A tryptophan on a loop, with several tyrosines on nearby strands, marks the site we are looking at today. It belongs to our target, a cyclophilin-like domain-containing protein from Bacillota, and we approach it with a helical minibinder of 63 residues. Every structure and outcome here is a computer prediction, with nothing measured at the bench.

Here is the target: MAYQGWTEPIEQVGATDESKNENSHAVDGRIKLTFNNEEVIVKMDDNPTSRDFIRLLPLTLTLEDYAGTEKINYLEKRLSTVDAPSGIDPSVEDFTYYSPWGNMAIFYKDFHYSNGLIKLGKIESGIEKLANMTGIFTVKIEKMD

And here is the starting binder: QKFESFEDMLETLEEMEEQYGEKAEDFVKFLRKRLEQKEDDLDEEEVLEAFEAMLERFLAMFQ

The two are predicted to dock like this:
């Protein structure tokens, strides 16, 4: 006994709904840092802290060296630490937020584990361009399209 | 070590400048910059806690 009594709907709309793309205008999760006629791209992670940072963009701010390992700037607004791990062991190219002090930090050398450090993303290439900057320099940070 | 007042923190900062010299220059500069900004995001307790965290991180550089 073989039976399969169904009727397929004759009208099927297979069109993809083109609803608003309102919450991810930085489609590939990249941001751009521009300084001294140089350009560096950061691929952002997706976490509550990184989303808060992206909402501040565009930013124009200064970077300066800290400890021979990182370039930092203090943010005027604190970022969310929801769901953040207690800390991380930063690596070269890590784009981070240090919650105890409220600063962003871009690492160009390895550093030991730091409580309260939150990874926001990673520089894709050109870390040496940042590392070679001396003194205080201005950076524009903006979403990429 | 836990700090209970800005006076204790400032005394420690002066000792760090004397003991570590240029190695503490970045630490001291950034702490002073933050204190001068006295923005609505930090109060005394928050600053002292941030100082403690940064000091721990600074001292770990010499391990």
């Amino acid at each position: 006994m073989a039976y399969q009594g169904w009727t397929e709907p004759i009208e099927q709309v297979g069109a993809t709904d083109e609803s608003k793309n309102e919450n991810s205008h930085a489609v590939d999760g990249r941001i751009k840092l521009t300084f001294n006629n140089e350009e560096v791209i950061v691929k952002m992670d997706d976490n509550p802290t990184s989303r808060d940072f992206i909402r501040l963009l565009p930013l124009t701010l200064t970077l300066e060296d800290y400890a021979g390992t990182e370039k930092i700037n203090y943010l005027e607004k604190r970022l969310s630490t929801v769901d953040a791990p207690s800390g991380i062991d930063p690596s070269v190219e890590d784009f981070t937020y240090y919650s105890p002090w409220g600063n962003m930090a871009i690492f160009y050398k390895d550093f030991h584990y730091s409580n309260g450090l939150i990874k926001l993303g990673k520089i894709e290439s050109g870390i040496e361009k940042l590392a070679n900057m001396t003194g205080i320099f201005t950076v524009k940070i903006e979403k990429m399209d | 070590q836990k700090f209970e007042s800005f006076e204790d923190m400032l005394e420690t900062l002066e000792e760090m400048e004397e003991q570590y010299g240029e190695k503490a220059e970045d630490f001291v500069k950034f702490l002073r910059k933050r204190l001068e900004q006295k923005e609505d995001d930090l109060d005394e307790e928050e600053v002292l806690e941030a100082f403690e965290a940064m000091l721990e991180r600074f001292l770990a550089m010499f391990q």

That tryptophan is the target's W101. The binder's second helix lies against it and against target E64, Y66, I72 and Y74. The third helix also touches W101 and reaches toward target P100, F111 and H112. Mutations are always in the binder, and we compare each variant with the parent sequence, meaning the best design so far.

## A60G

Variant A60G has higher predicted target affinity than the parent sequence. The alanine, in the third helix, packs against target H112, whereas glycine only grazes it. Meanwhile, binder R57 gains packing and a backbone hydrogen bond with that histidine, although binder A50 loses contact with target W101, and binder M61 with target A67. Glycine usually costs a helix some stability, but removing the methyl group may let H112 settle closer to R57. We carry A60G forward.

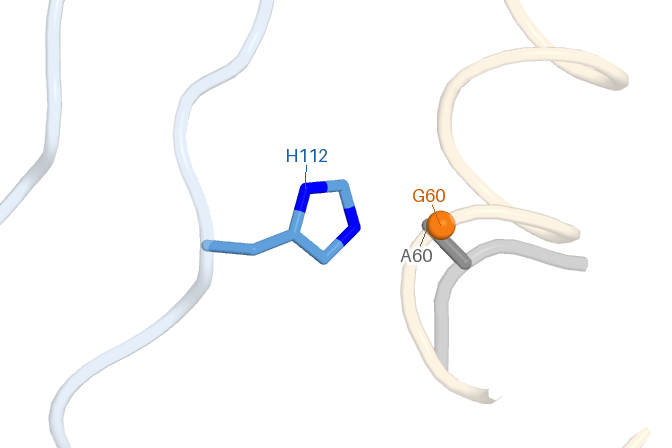
A60G beside target H112, with the old side chain in gray, the new one in orange and target residues in blue. Throughout, dashed lines are the polar contacts of just the one model drawn; some don't hold up in repeat predictions, and the text doesn't count them.

## F30D

F30D likely disfavors complex formation, and strongly. In the parent sequence, this phenylalanine on the second helix packs against target I72 and W101. With aspartate, the model cannot place the binder reliably, so we have no new contacts to read. A charged group is presumably a poor replacement for a ring among these nonpolar side chains. We keep F30.

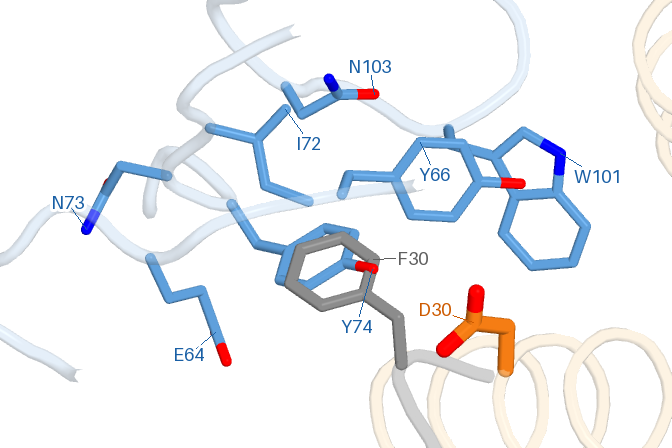
F30D with nearby target residues, including Y66, I72, Y74 and W101.

## F30N

Following F30N, the modelled complex is much less stable. Asparagine is about the size of aspartate but neutral, and again no dependable binding arrangement emerges. So charge alone cannot be the explanation. Both residues are short and polar, and probably neither can cover target I72 and W101 as the ring does.

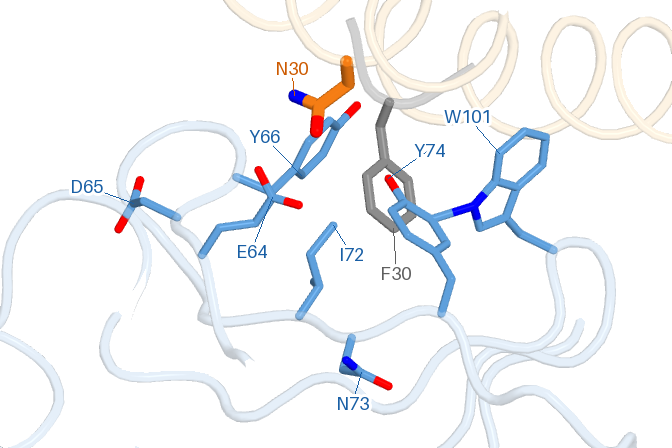
F30N and its target neighbors, among them E64, Y66, I72 and W101.

## K38I

Versus the parent sequence, K38I is predicted to bind far worse. This lysine sits in a binder loop and makes a hydrogen bond to target Y74. An isoleucine side chain cannot make that bond, and its branched shape might also disturb the loop. The variant's position on the target is too uncertain for us to separate those possibilities. Lysine stays.

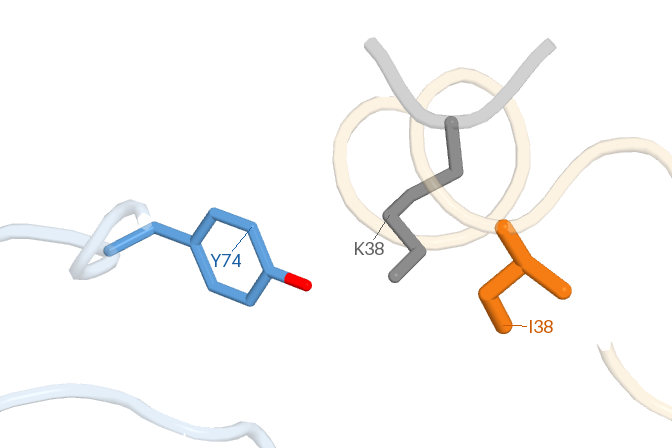
K38I shown with target Y74.

## K33N

With K33N in place, the binder appears to fall far short of the parent sequence. K33 extends from the second helix to form a salt bridge with target E64. Asparagine has neither the reach nor the positive charge, and the model finds no convincing fit for the variant. Losing that pairing is a plausible cause, so we hold on to K33.

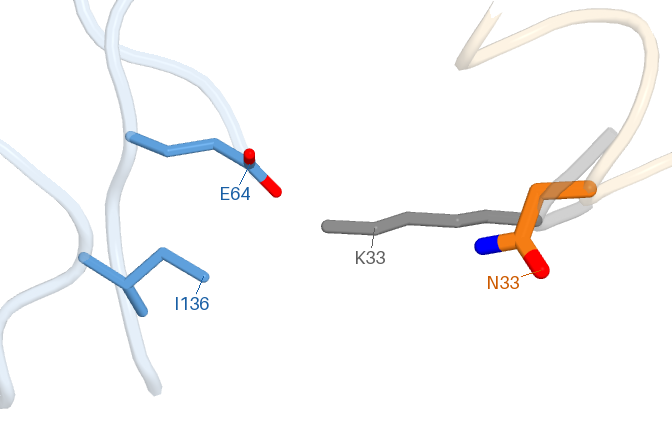
K33N laid onto the earlier design's pose, with target E64 and I136.

## R57L

Variant R57L has far lower predicted affinity than the parent sequence. Consider what this arginine does from the third helix. It forms a salt bridge with target E70, packs against target Y98, F111, H112 and S114, and hydrogen bonds to S114, besides its backbone hydrogen bond with H112. Leucine offers a shorter, entirely nonpolar side chain, and it yields no reliable complex. This part of the target seems to need polar chemistry along with packing. R57 remains.

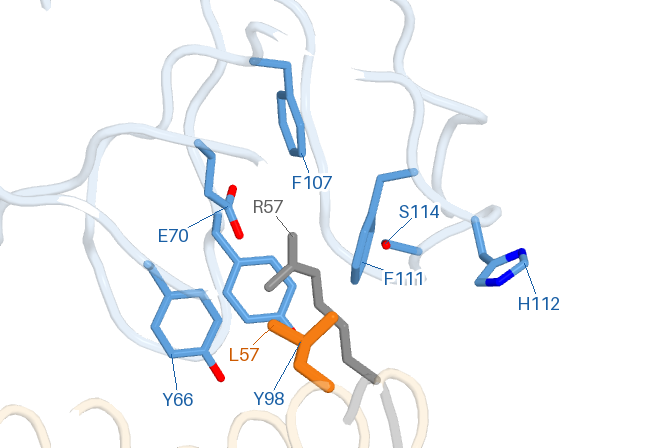
R57L among target residues including E70, Y98, F111, H112 and S114.

## M54I

M54I likely weighs heavily against complex formation. The methionine, in the third helix, rests on target W101. Isoleucine is also hydrophobic, yet the model no longer settles on a placement. It branches right next to the backbone, so it may crowd the tryptophan or strain the helix where an unbranched side chain does not. We do not take it forward.

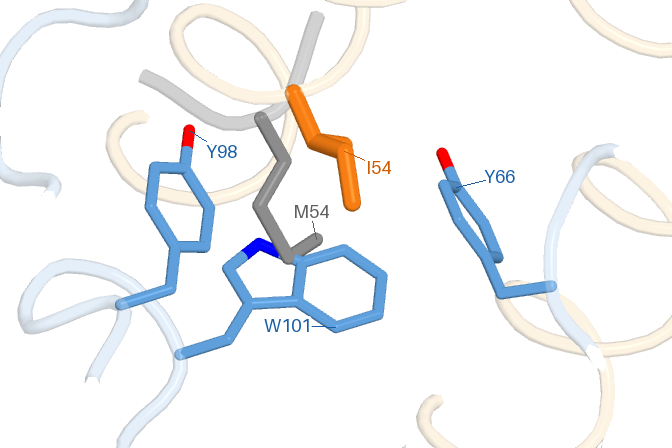
M54I with target Y66, Y98 and W101.

## F30M+E56L

Following F30M+E56L, the complex is predicted to be much less stable. In the parent sequence, F30 packs on target I72 and W101, while E56, in the third helix, just brushes target N115. The variant gives no trustworthy pose. Exchanging a flat ring for a flexible chain is a reasonable suspect, given what we have seen at position 30, but the mutations arrive together and we cannot assign the loss to either. Neither is kept.

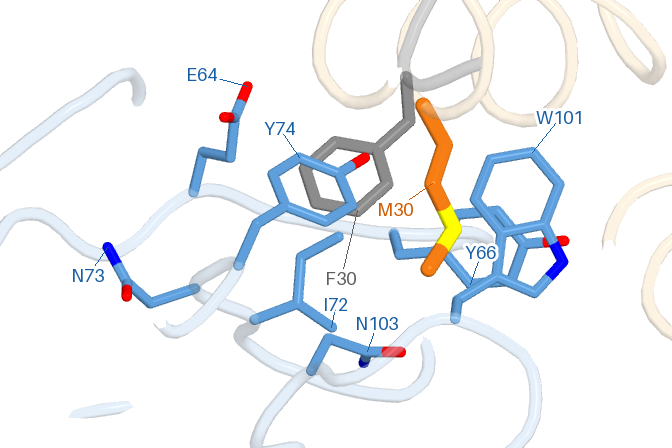
The F30M mutation of this pair, with target residues including Y66, I72, Y74 and W101.

## R57M

Versus the parent sequence, R57M binds far worse in the prediction. Methionine is a closer match than leucine for arginine's long, flexible stem, but the binder's placement is again unresolved. Neither substitute can form the salt bridge with target E70 or reproduce arginine's hydrogen bonding around target S114. Together, these variants suggest that the charged tip matters, and we stay with arginine.

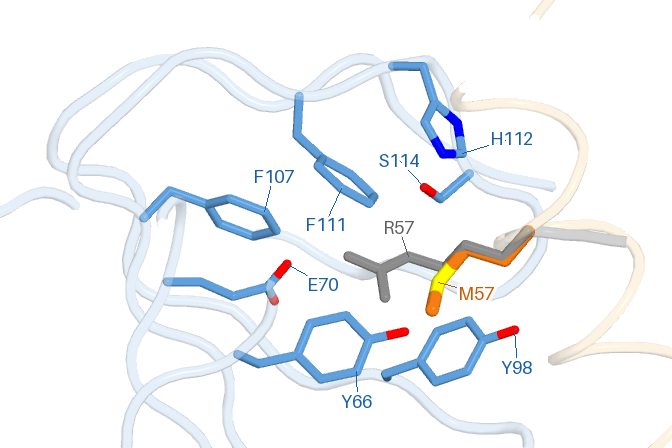
R57M with the surrounding target residues, including E70, Y98, F111 and S114.

## E56S

With E56S in place, the binder appears to underperform the parent sequence. The glutamate has only a glancing contact with target N115, and serine has no consistent contact at all. So small a difference hardly explains the result. Serine is less favorable in a helix than glutamate, so the cost may lie within the binder itself. We retain E56.

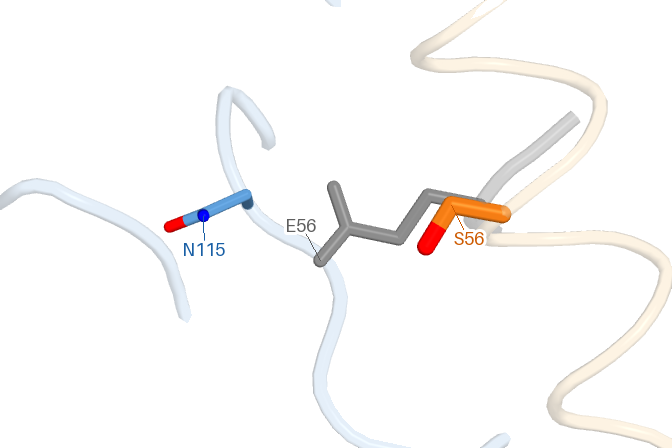
E56S near target N115.

## E7K+L31T

Variant E7K+L31T has higher computed target affinity than the parent sequence. Position 7, in the first helix, makes no lasting contact with the target as either glutamate or lysine. At position 31, in the second helix, leucine only skims target W101, whereas threonine packs against it. Binder A50 also gains contact with target P100, and binder M61 regains target A67.

The smaller threonine may let the helices sit more snugly, but the charge reversal at position 7 could act indirectly, and neither mutation is tested alone. Both enter the parent sequence.

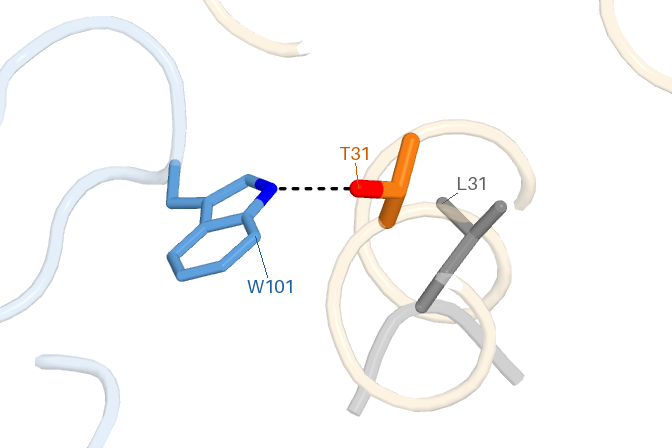
The L31T mutation of this pair, beside target W101.

## R34F

R34F likely favors complex formation. The arginine, in the second helix, packs on target Y74 and W101 and hydrogen bonds to the W101 backbone, but it also brings positive charge close to target R78. Phenylalanine keeps the packing on W101 and gives up the other interactions, while binder M61 loses target A67 again. We can infer that an aromatic partner for the tryptophan, together with relief from charge repulsion, outweighs the lost hydrogen bond. We adopt F34.

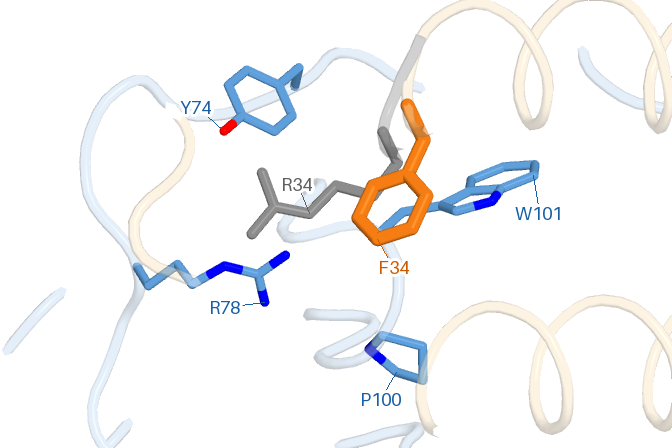
R34F with target Y74, R78, P100 and W101.

## F30V

Following F30V, the modelled complex is far less stable. In the current parent sequence, F30 spans target E64, Y66, I72 and W101. Valine keeps Y66 and picks up target Y74, but loses the rest. An unfavorable approach between binder D26 and target D65 also disappears, evidently without making up the difference. Being hydrophobic seems insufficient here, since valine lacks the ring's reach. F30 stays.

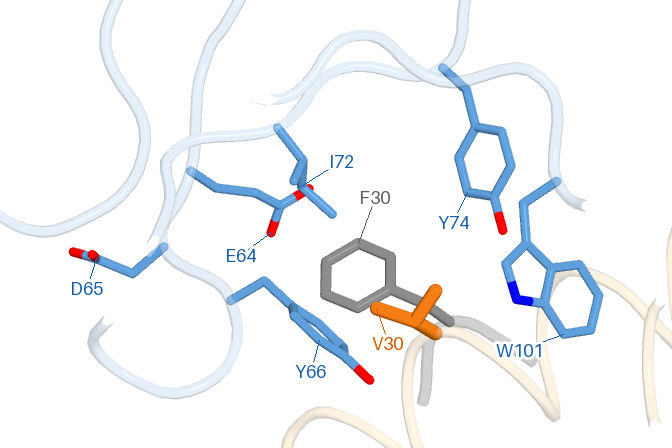
F30V among target E64, D65, Y66, I72, Y74 and W101.

## M54A

Versus the parent sequence, M54A is expected to bind better. Methionine now packs on target Y98 and W101. Alanine keeps only W101, and the like charges of binder D26 and target D65 are no longer close.

Recall that isoleucine, in an earlier parent sequence, fares very poorly here. One reading fits all three residues: space beside the tryptophan is tight, so flexible methionine is tolerated, branched isoleucine is awkward, and small, helix-friendly alanine fits best. We carry M54A forward.

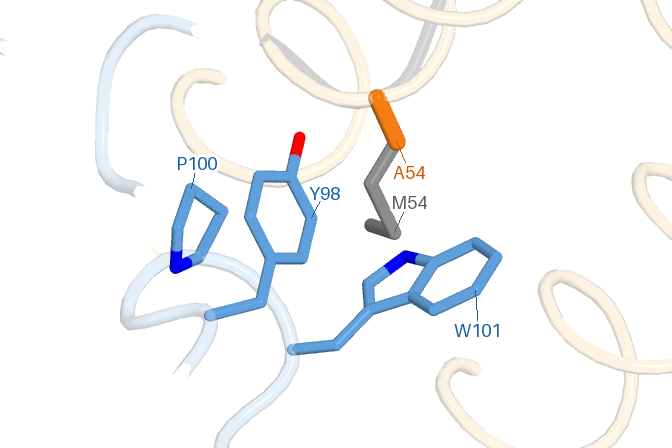
M54A with target Y98, P100 and W101.

## F30L

With F30L in place, the binder appears to trail the parent sequence, though the drop is less severe than with valine. Like phenylalanine, leucine packs on target Y66, I72 and W101 and has a backbone hydrogen bond with target Y74. It adds packing on Y74 but loses target E64. Leucine thus preserves much of the arrangement, yet a broad, flat ring probably fills this space better. We keep phenylalanine.

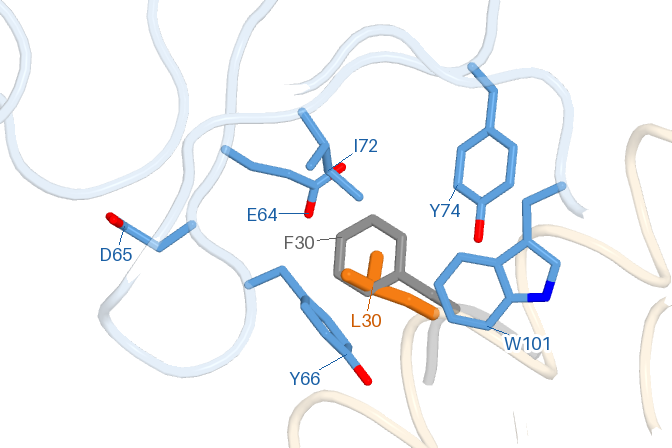
F30L with target residues including E64, Y66, I72, Y74 and W101.

## L42M

Variant L42M has predicted affinity similar to that of the parent sequence. Leucine, in a binder loop, packs against target R78, while methionine makes only slight contact with it. Loosening this contact has little apparent cost, which suggests that it contributes modestly. With nothing gained, L42 remains.

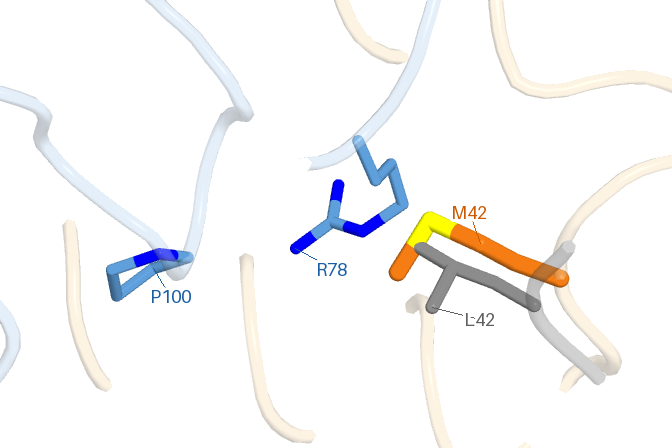
L42M near target R78 and P100.

## What the target wants

Our best design combines E7K+L31T+R34F+M54A+A60G. It is predicted to bind far better than the starting binder, and its interface is modelled with confidence.

Here is its sequence: QKFESFKDMLETLEEMEEQYGEKAEDFVKFTRKFLEQKEDDLDEEEVLEAFEAALERFLGMFQ

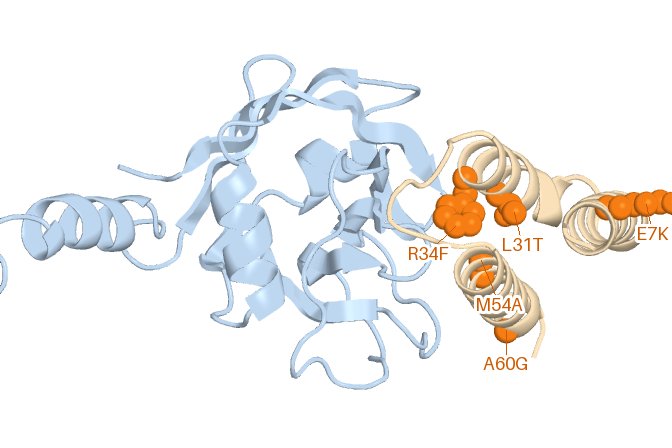
The whole final complex, with the target in pale blue, the binder in pale orange and side chains that differ from the start as orange spheres.

The predictions favor aromatic side chains around target W101, which binder F27, F30 and F34 all contact in the final model. Position 30 also covers target Y66 and I72, and no replacement we see matches phenylalanine, with short or polar ones faring especially badly. At position 34, phenylalanine is preferred to a positive charge near target R78.

They also favor positive charge where the target offers an acidic partner. Binder R57 pairs with target E70 while packing on target Y98 and F111, and nonpolar substitutes are best avoided there. Binder K33 pairs with target E64, as does binder K29, which is never varied. Binder K38 and E56 are worth keeping too, although neither shows a steady contact in the final model.

Finally, the predictions favor small residues where the third helix meets the target's loops: glycine at binder position 60, near target H112, and alanine at binder position 54, against target W101, where a side chain branching close to the backbone is one to avoid.